# Nanobody mutations at the surface of a LuxR-type helix-turn-helix protein

The target was an HTH LuxR-type domain-containing protein from Bacteroidota, possibly represented here by a single domain. Its binding site combined helical surfaces with a loop carrying acidic residues. All structures and binding outcomes were computational estimates, and none was measured.

Target sequence: MIRQIDSHLSSEEDWEVFESNFNQVHDQFFKRLKEAYPDLTPGDLRLAAYLKMNLTSKDISPLLNISLRGVENKRYRLRRKMNLGPEENLTEFLMQF

Starting nanobody: QVQLQESGGGLVQPGGSLRLSCAASGDTSGINRMGWYRQAPGHQRELVAVKIGPGVEVYTESVKGRFTISRDNARKMVYLQMNSLKPEDTAVYYCNAKPRPGGSPDGPYERYWGQGTQVTVSS

The predicted pose of the binder on its target:
């Protein structure tokens, strides 16, 4: 029972557990990010969390159920909302938040 | 237009301290982020510390607990107090300022850099 449940958890349950653990470990990350950039949407924050975990755009595409190009566009817009220029890598900046 | 002028660099022994200062002049009313980057020979410029908005501070991991960023808005100054200095902290340190992000993600990107100040940590 327990072993089978662990090995066959649904994608939704896997994401809920993952997101809950992320929020516990990284709660100050969202608080600080919202304080620094109050205009970030929930979608922006979810993308930022995936990038904080060092996921690539290819990794993120299926998680958001959008194309790779769609992920790259969301990354571009997030960089602009945070006023990050060409000298700054988005993922590296978020890793240090 | 904003101009940035650094001071306070120099030669110091390991374990020593330095305080960098960055004076901002011009129209600073829109500046939301100020901070410090550094570049060692043969390396890319890297973030050291930035202060964003009213109170958010971001430090690179290697300087946490040793460096402290502070900002004096009335004097248009940002400071970097560097304690427990190590040889790997040797670099040119650059002051950086960025305006508040606009409402439009397609707006012009704007940022300001100082000329840099050398910090050398050597026995």
């Amino acid at each position: 029972m327990i072993r089978q449940i662990d090995s066959h958890l649904s994608s939704e349950e896997d994401w809920e557990v993952f997101e809950s653990n992320f929020n516990q470990v990284h709660d100050q990350f969202f608080k600080r990010l919202k304080e620094a950039y109050p205009d970030l949407t929930p979608g922006d924050l979810r993308l930022a969390a995936y990038l904080k975990m060092n996921l690539t755009s290819k990794d993120i595409s299926p998680l958001l159920n959008i194309s790779l190009r769609g992920v790259e566009n969301k990354r571009y817009r997030l960089r602009r909302k945070m006023n990050l220029g060409p000298e700054e890598n988005l993922t590296e900046f978020l890793m240090q938040f | 237009q904003v101009q940035l002028q650094e001071s306070g660099g120099g030669l110091v022994q390991p374990g020593g301290s330095l305080r960098l200062s960055c004076a901002a002049s011009g129209d600073t009313s829109g500046i939301n982020r100020m901070g410090w980057y550094r570049q060692a020979p043969g390396h890319q410029r890297e973030l050291v510390a930035v202060k964003i908005g009213p109170g958010v501070e971001v430090y690179t991991e290697s300087v946490k607990g040793r460096f402290t960023i502070s900002r004096d808005n009335a004097r248009k100054m940002v400071y970097l107090q560097m304690n427990s200095l190590k040889p790997e902290d040797t670099a040119v340190y650059y002051c950086n300022a960025k305006p508040r992000p606009g409402g439009s993600p397609d707006g012009p990107y704007e940022r300001y850099w100082g000329q840099g100040t050398q910090v050398t940590v050597s026995s």

Numbering ran sequentially along each chain, without an antibody scheme. Mutations were always in the binder. Each round was compared with the parent sequence, the best design up to that point, which was retained unless a replacement is noted.

## CDR2, CDR3 and their neighbours

Round 1 combined isoleucine 52 to leucine with proline 105 to alanine. In CDR2, Ile52 had packed against target Ala36 and Tyr37; in CDR3, Pro105 had rested on target Arg77 and formed a backbone hydrogen bond with Arg80. The takeaway was that predicted binding deteriorated sharply. No reliable pose emerged, and the effects of altered branching and a lost proline ring could not be separated.

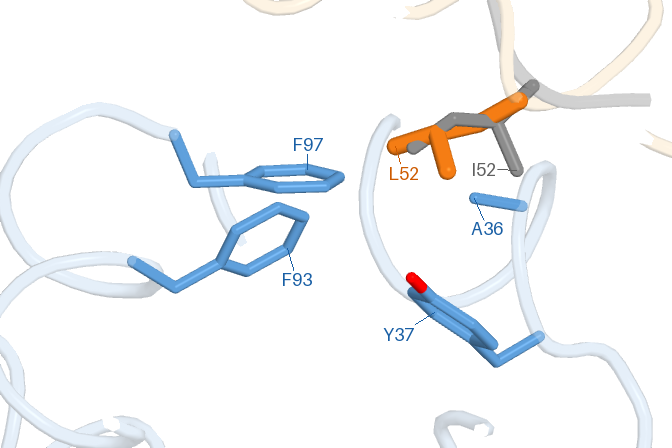
Isoleucine 52 to leucine near target Ala36, Tyr37, Phe93 and Phe97, with the old side chain gray, the new one orange and target residues blue. Only one of the repeated predictions is pictured each time, with dashes for its possible hydrogen bonds; the text counts only contacts that most of the models share.

Round 2 paired glycine 55 to histidine with aspartate 106 to tyrosine. Gly55 had grazed target Glu35, and Asp106 had brushed target Tyr76 and Arg80. Edited this way, the binder was predicted to bind about as strongly. His55 hydrogen-bonded to Glu35, while Tyr106 only skimmed Tyr76, Arg77 and Arg80. Both positions probably lay at the rim, where larger side chains had room.

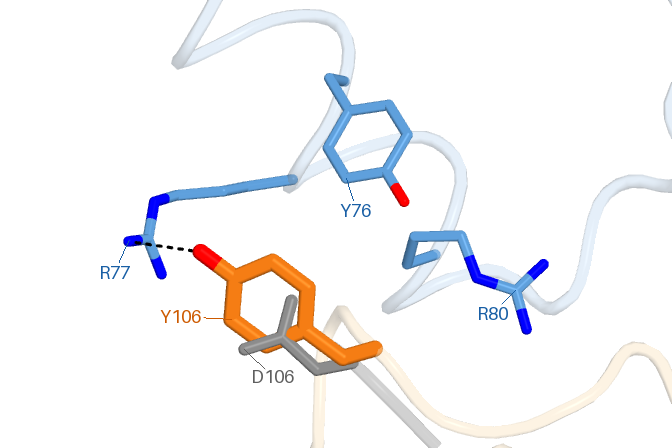
Aspartate 106 to tyrosine beside target Tyr76, Arg77 and Arg80.

Round 3 introduced tyrosine 59 to phenylalanine and tyrosine 109 to alanine. Tyr59 had lightly touched target Gln96. Tyr109 had covered the target loop from Asn83 to Pro86, hydrogen-bonding to Glu87 and the Gly85 backbone. Modelling suggested essentially unchanged binding. Phe59 kept its light contact and Ala109 merely grazed Asn83, so the extensive Tyr109 contacts appeared dispensable.

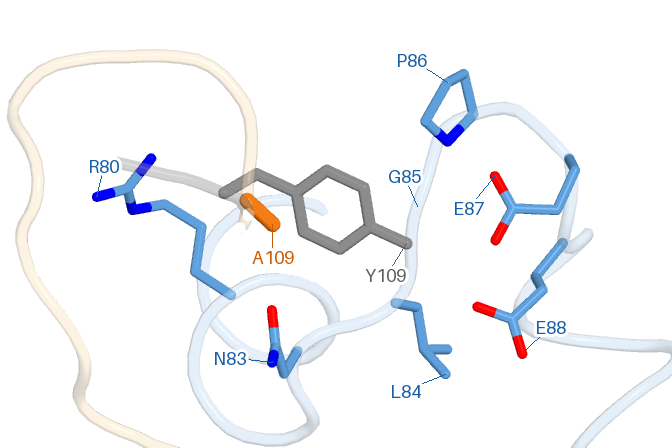
Tyrosine 109 to alanine beside target Arg80 and the Asn83–Glu88 loop.

Round 4 combined asparagine 32 to glycine with tyrosine 109 to threonine. In CDR1, Asn32 had just reached target Ala36, while Tyr109 had lain along the target loop. Following these mutations, the complex showed severely impaired predicted binding and no dependable pose. Glycine may have loosened CDR1, or the branched threonine may have disturbed CDR3; neither was tested alone.

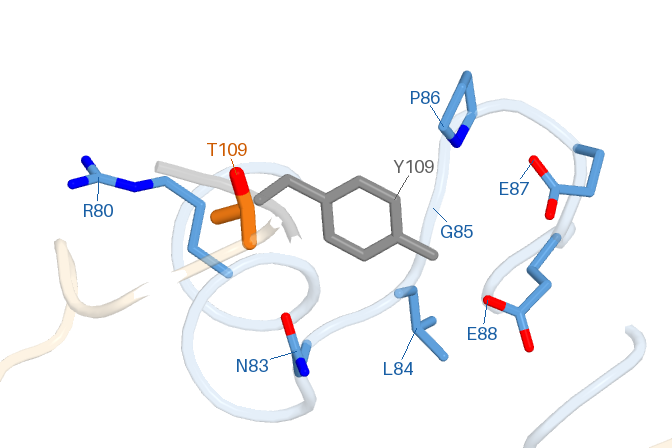
Tyrosine 109 to threonine near target Arg80 and residues Asn83–Glu88.

## The Ala36 patch and the Arg80 edge of the target

Round 5 made the mutations isoleucine 52 to lysine and aspartate 106 to glutamine. Ile52 had sat against target Ala36 and Tyr37, and Asp106 at the edge near target Tyr76 and Arg80. The computed result was that binding deteriorated greatly, leaving the pose uncertain. Placing a charge against a largely nonpolar patch was a plausible cause, although Gln106 could have contributed.

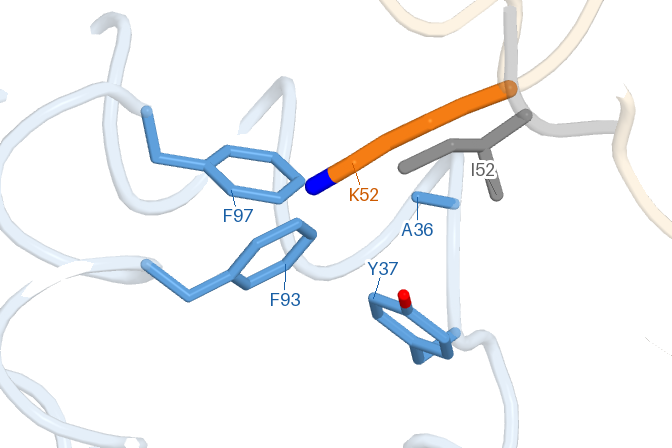
Isoleucine 52 to lysine, superposed on the parent pose, with target Ala36, Tyr37, Phe93 and Phe97.

Round 6 paired isoleucine 52 to leucine with aspartate 106 to glutamate, at the same packed and peripheral positions. With these mutations, the binder was expected to bind far less strongly. It could not be placed with confidence. Both substitutions preserved chemical character, which pointed to a sensitivity to shape or length.

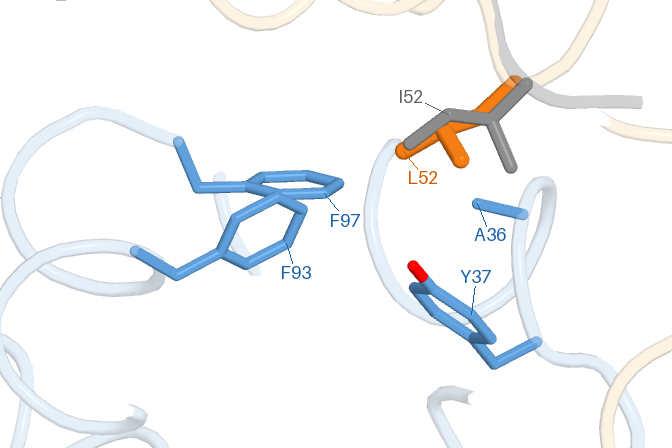
Isoleucine 52 to leucine among target Ala36, Tyr37, Phe93 and Phe97.

Round 7 applied isoleucine 52 to leucine alone, at the contact with target Ala36 and Tyr37. Modelling suggested poorer binding, again without a reliable pose. Because the two residues are isomers, the position of the branch probably mattered: isoleucine branches next to the backbone, leucine one carbon further out.

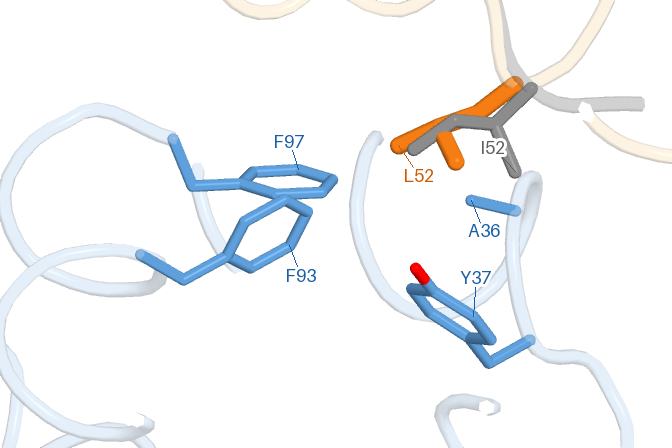
Isoleucine 52 to leucine, shown with target Ala36, Tyr37, Phe93 and Phe97.

Round 8 changed aspartate 106 to glycine, removing a side chain that had brushed target Tyr76 and Arg80. Afterwards, the complex showed impaired predicted binding. Gly106 made no persistent contact, and binder Val56 lost its packing on target Phe97. Since tyrosine had been accommodated in round 2, added loop flexibility seemed a likelier cause than lost charge.

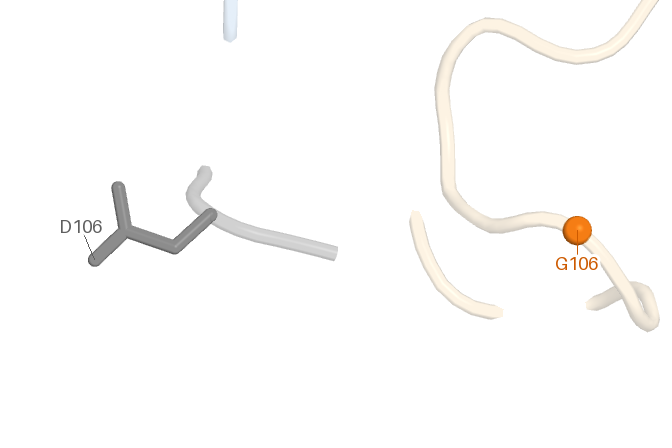
Aspartate 106 to glycine, with the parent superposed on the new pose and no target residue near enough to draw.

## The target's Asn83–Glu88 loop

Round 9 changed tyrosine 109 to aspartate, replacing the ring that had covered target Asn83 to Pro86. The takeaway was that predicted binding held roughly steady. Asp109 only grazed Asn83, reinforcing the inference that the ring contributed little.

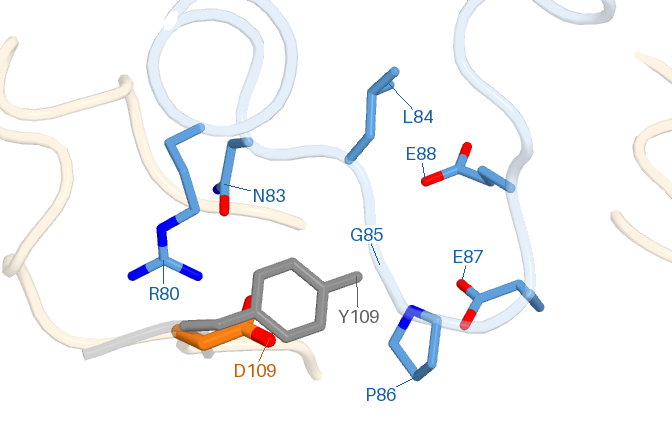
Tyrosine 109 to aspartate alongside target Arg80 and the Asn83–Glu88 loop.

Round 10 combined arginine 33 to phenylalanine with lysine 98 to methionine. Arg33 had formed a salt bridge with target Glu88 and packed on Phe93. Lys98 had paired with target Glu87 and Glu88 and hydrogen-bonded to the Asn83 backbone. So edited, the binder was predicted to bind much less strongly, and no credible pose was found. Removing both positive charges probably left the glutamates poorly compensated, though the share of each mutation was unknown.

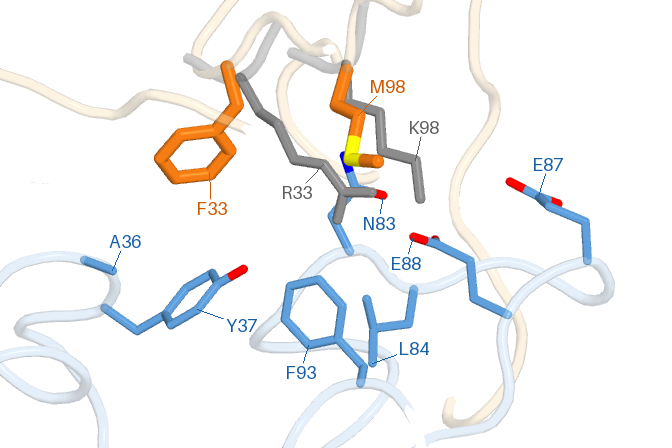
Arginine 33 to phenylalanine and lysine 98 to methionine, superposed on the parent pose, near target Asn83, Glu87, Glu88 and Phe93.

## CDR3 and CDR2 against the target's helices and loops

Round 11 changed arginine 100 to leucine, at a CDR3 position that had made no lasting target contact. Modelling suggested better binding, and the variant became the parent sequence. Leu100 lightly touched target Tyr37. A neutral, nonpolar side chain may have suited this aromatic neighbour better, although so slight a contact did not fully explain the gain.

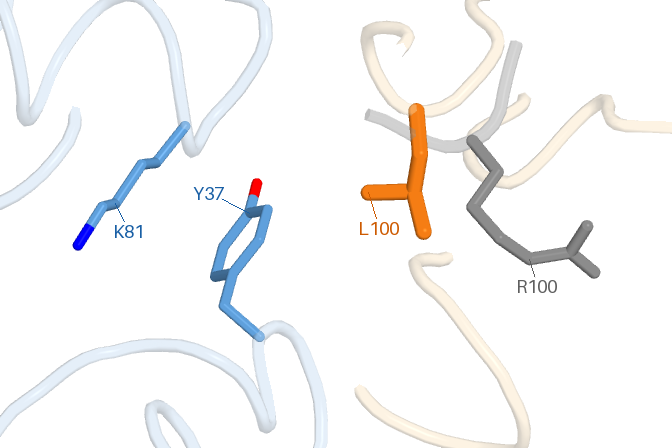
Arginine 100 to leucine near target Tyr37 and Lys81.

Round 12 paired valine 56 to tryptophan with proline 101 to glutamate. Val56 had nestled among target Arg32, Glu35, Ala36 and Phe97, and Pro101 had packed on target Lys81 and Asn83. Following these mutations, predicted binding was heavily impaired and the pose unresolved. Tryptophan may have been too bulky, or CDR3 may have needed the proline's rigidity.

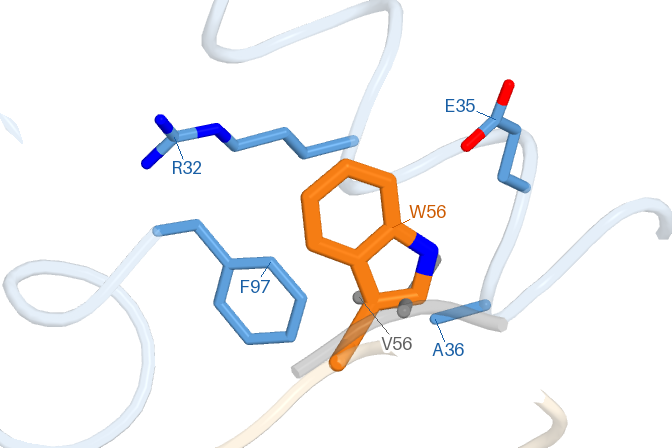
Valine 56 to tryptophan among target Arg32, Glu35, Ala36 and Phe97.

Round 13 introduced lysine 98 to arginine and tyrosine 109 to glycine. Lys98 had engaged target Asn83, Glu87 and Glu88, while Tyr109 had packed on target Leu84 to Pro86. The computed result was that binding improved, and both mutations entered the parent sequence. Arg98 kept the salt bridges and the hydrogen bond to the Asn83 backbone, and Gly109 scarcely reached Asn83. Elsewhere, binder Tyr37 gained packing on target Glu87, binder Arg111 settled on target Gly85, and binder Thr60 hydrogen-bonded to target Gln96. Arginine's broader charged group and the space freed by glycine may both have helped.

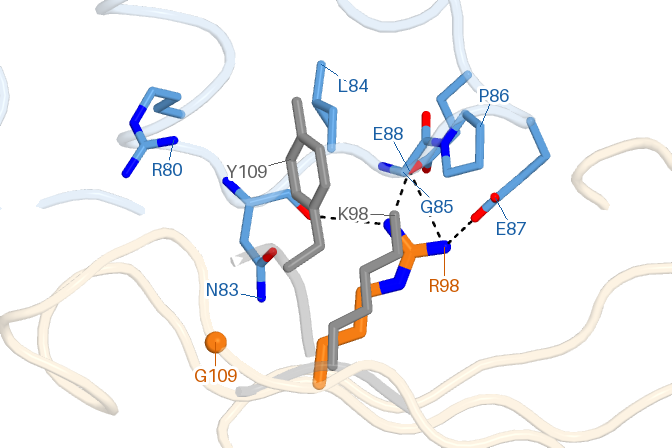
Lysine 98 to arginine and tyrosine 109 to glycine beside target Arg80 and the Asn83–Glu88 loop.

Round 14 combined proline 99 to serine with glycine 107 to threonine. Pro99 had made a backbone hydrogen bond to target Asn83, and Gly107 had no stable contact in this parent. With these mutations, the binder was expected to bind more strongly, and both were carried forward. Ser99 kept the hydrogen bond, and Thr107 stayed clear of the target. Binder Glu110 gained a backbone hydrogen bond to Asn83, binder Arg111 packed on Asn83, and binder Asn32 bonded to the target Ala36 backbone, while the Thr60 bond disappeared. The pair probably acted indirectly, by reshaping CDR3.

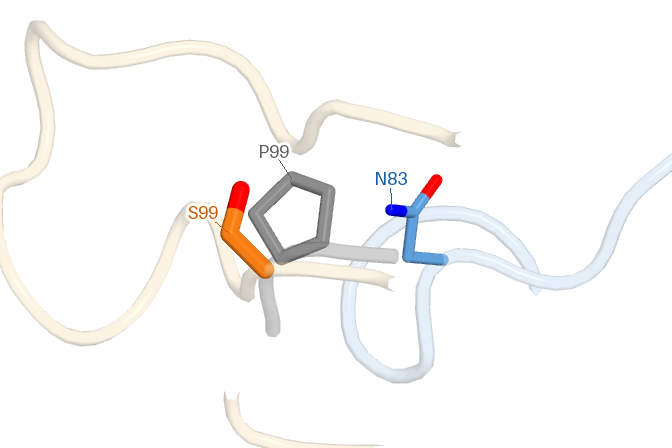
Proline 99 to serine next to target Asn83.

Round 15 applied isoleucine 52 to leucine to this parent, in which Ile52 still packed on target Ala36 and Tyr37. Modelling suggested much poorer binding. Leu52 kept those contacts and reached target Phe97, and binder Val50 gained packing on target Phe93. However, binder Asn32 lost its bond to Ala36, and binder Arg111 lost its Asn83 hydrogen bond and Gly85 packing. Leucine may have shifted the whole binder, trading polar contacts for extra packing.

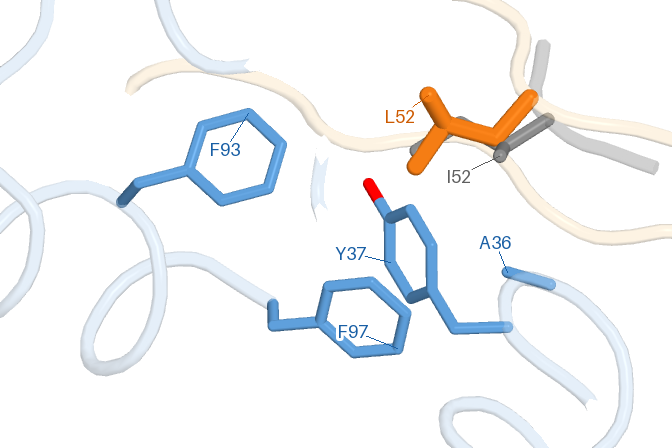
Isoleucine 52 to leucine facing target Ala36, Tyr37, Phe93 and Phe97.

Round 16 changed arginine 111 to histidine. Arg111 had hydrogen-bonded to target Asn83 and packed on Asn83 and Gly85. Afterwards, the complex showed largely unchanged predicted binding. His111 packed on Asn83 and bonded to its side chain and backbone, so hydrogen bonding seemed to matter more here than a full positive charge.

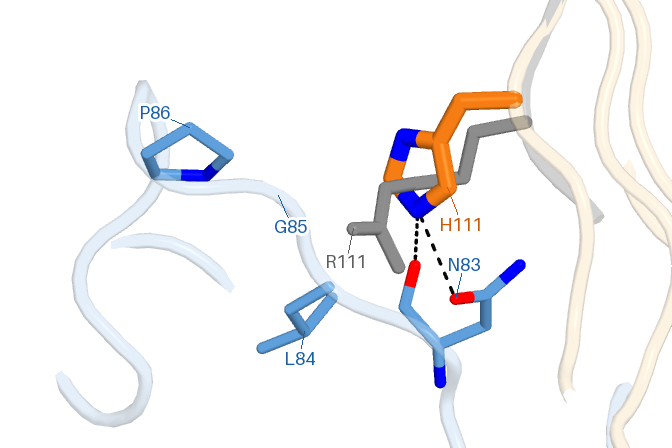
Arginine 111 to histidine beside target Asn83, Leu84, Gly85 and Pro86.

## The complex and the target's preferences

The best design came from round 14 and carried Arg98, Ser99, Leu100, Thr107 and Gly109, all in CDR3. Its predicted binding was far better than that of the starting nanobody, and its interface was modelled with moderate confidence.

Final sequence: QVQLQESGGGLVQPGGSLRLSCAASGDTSGINRMGWYRQAPGHQRELVAVKIGPGVEVYTESVKGRFTISRDNARKMVYLQMNSLKPEDTAVYYCNARSLPGGSPDTPGERYWGQGTQVTVSS

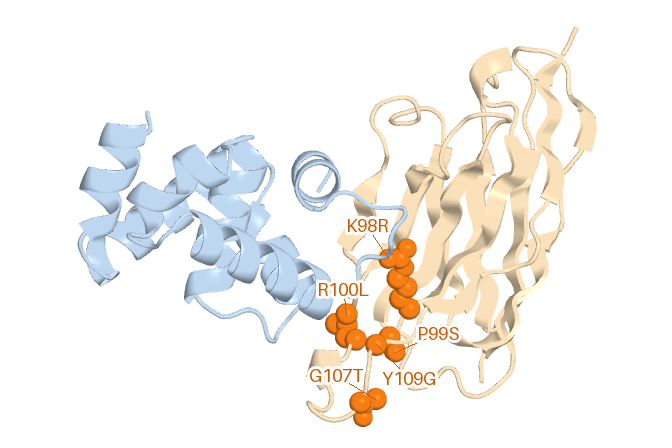
The whole final complex, with the target pale blue, the binder pale orange and side chains differing from the start as orange spheres.

The predictions favored positive side chains at binder positions 33 and 98, facing target Glu87 and Glu88, and hydrogen bonds from positions 98, 99, 110 and 111 around target Asn83. They favored isoleucine at 52 against target Ala36 and Tyr37, with nonpolar leucine at 100 nearby. Binder Val56, Val58 and Leu47 supplied further packing on target Phe97 and Phe93. Position 109 needed no aromatic ring, and position 111 accepted arginine or histidine.

The clearest mutations to avoid were leucine at 52 and glycine at 106. On the weaker evidence of paired mutations, the predictions also argued against charge at 52, bulk at 56, neutralizing both 33 and 98, and replacing Asn32 or Pro101.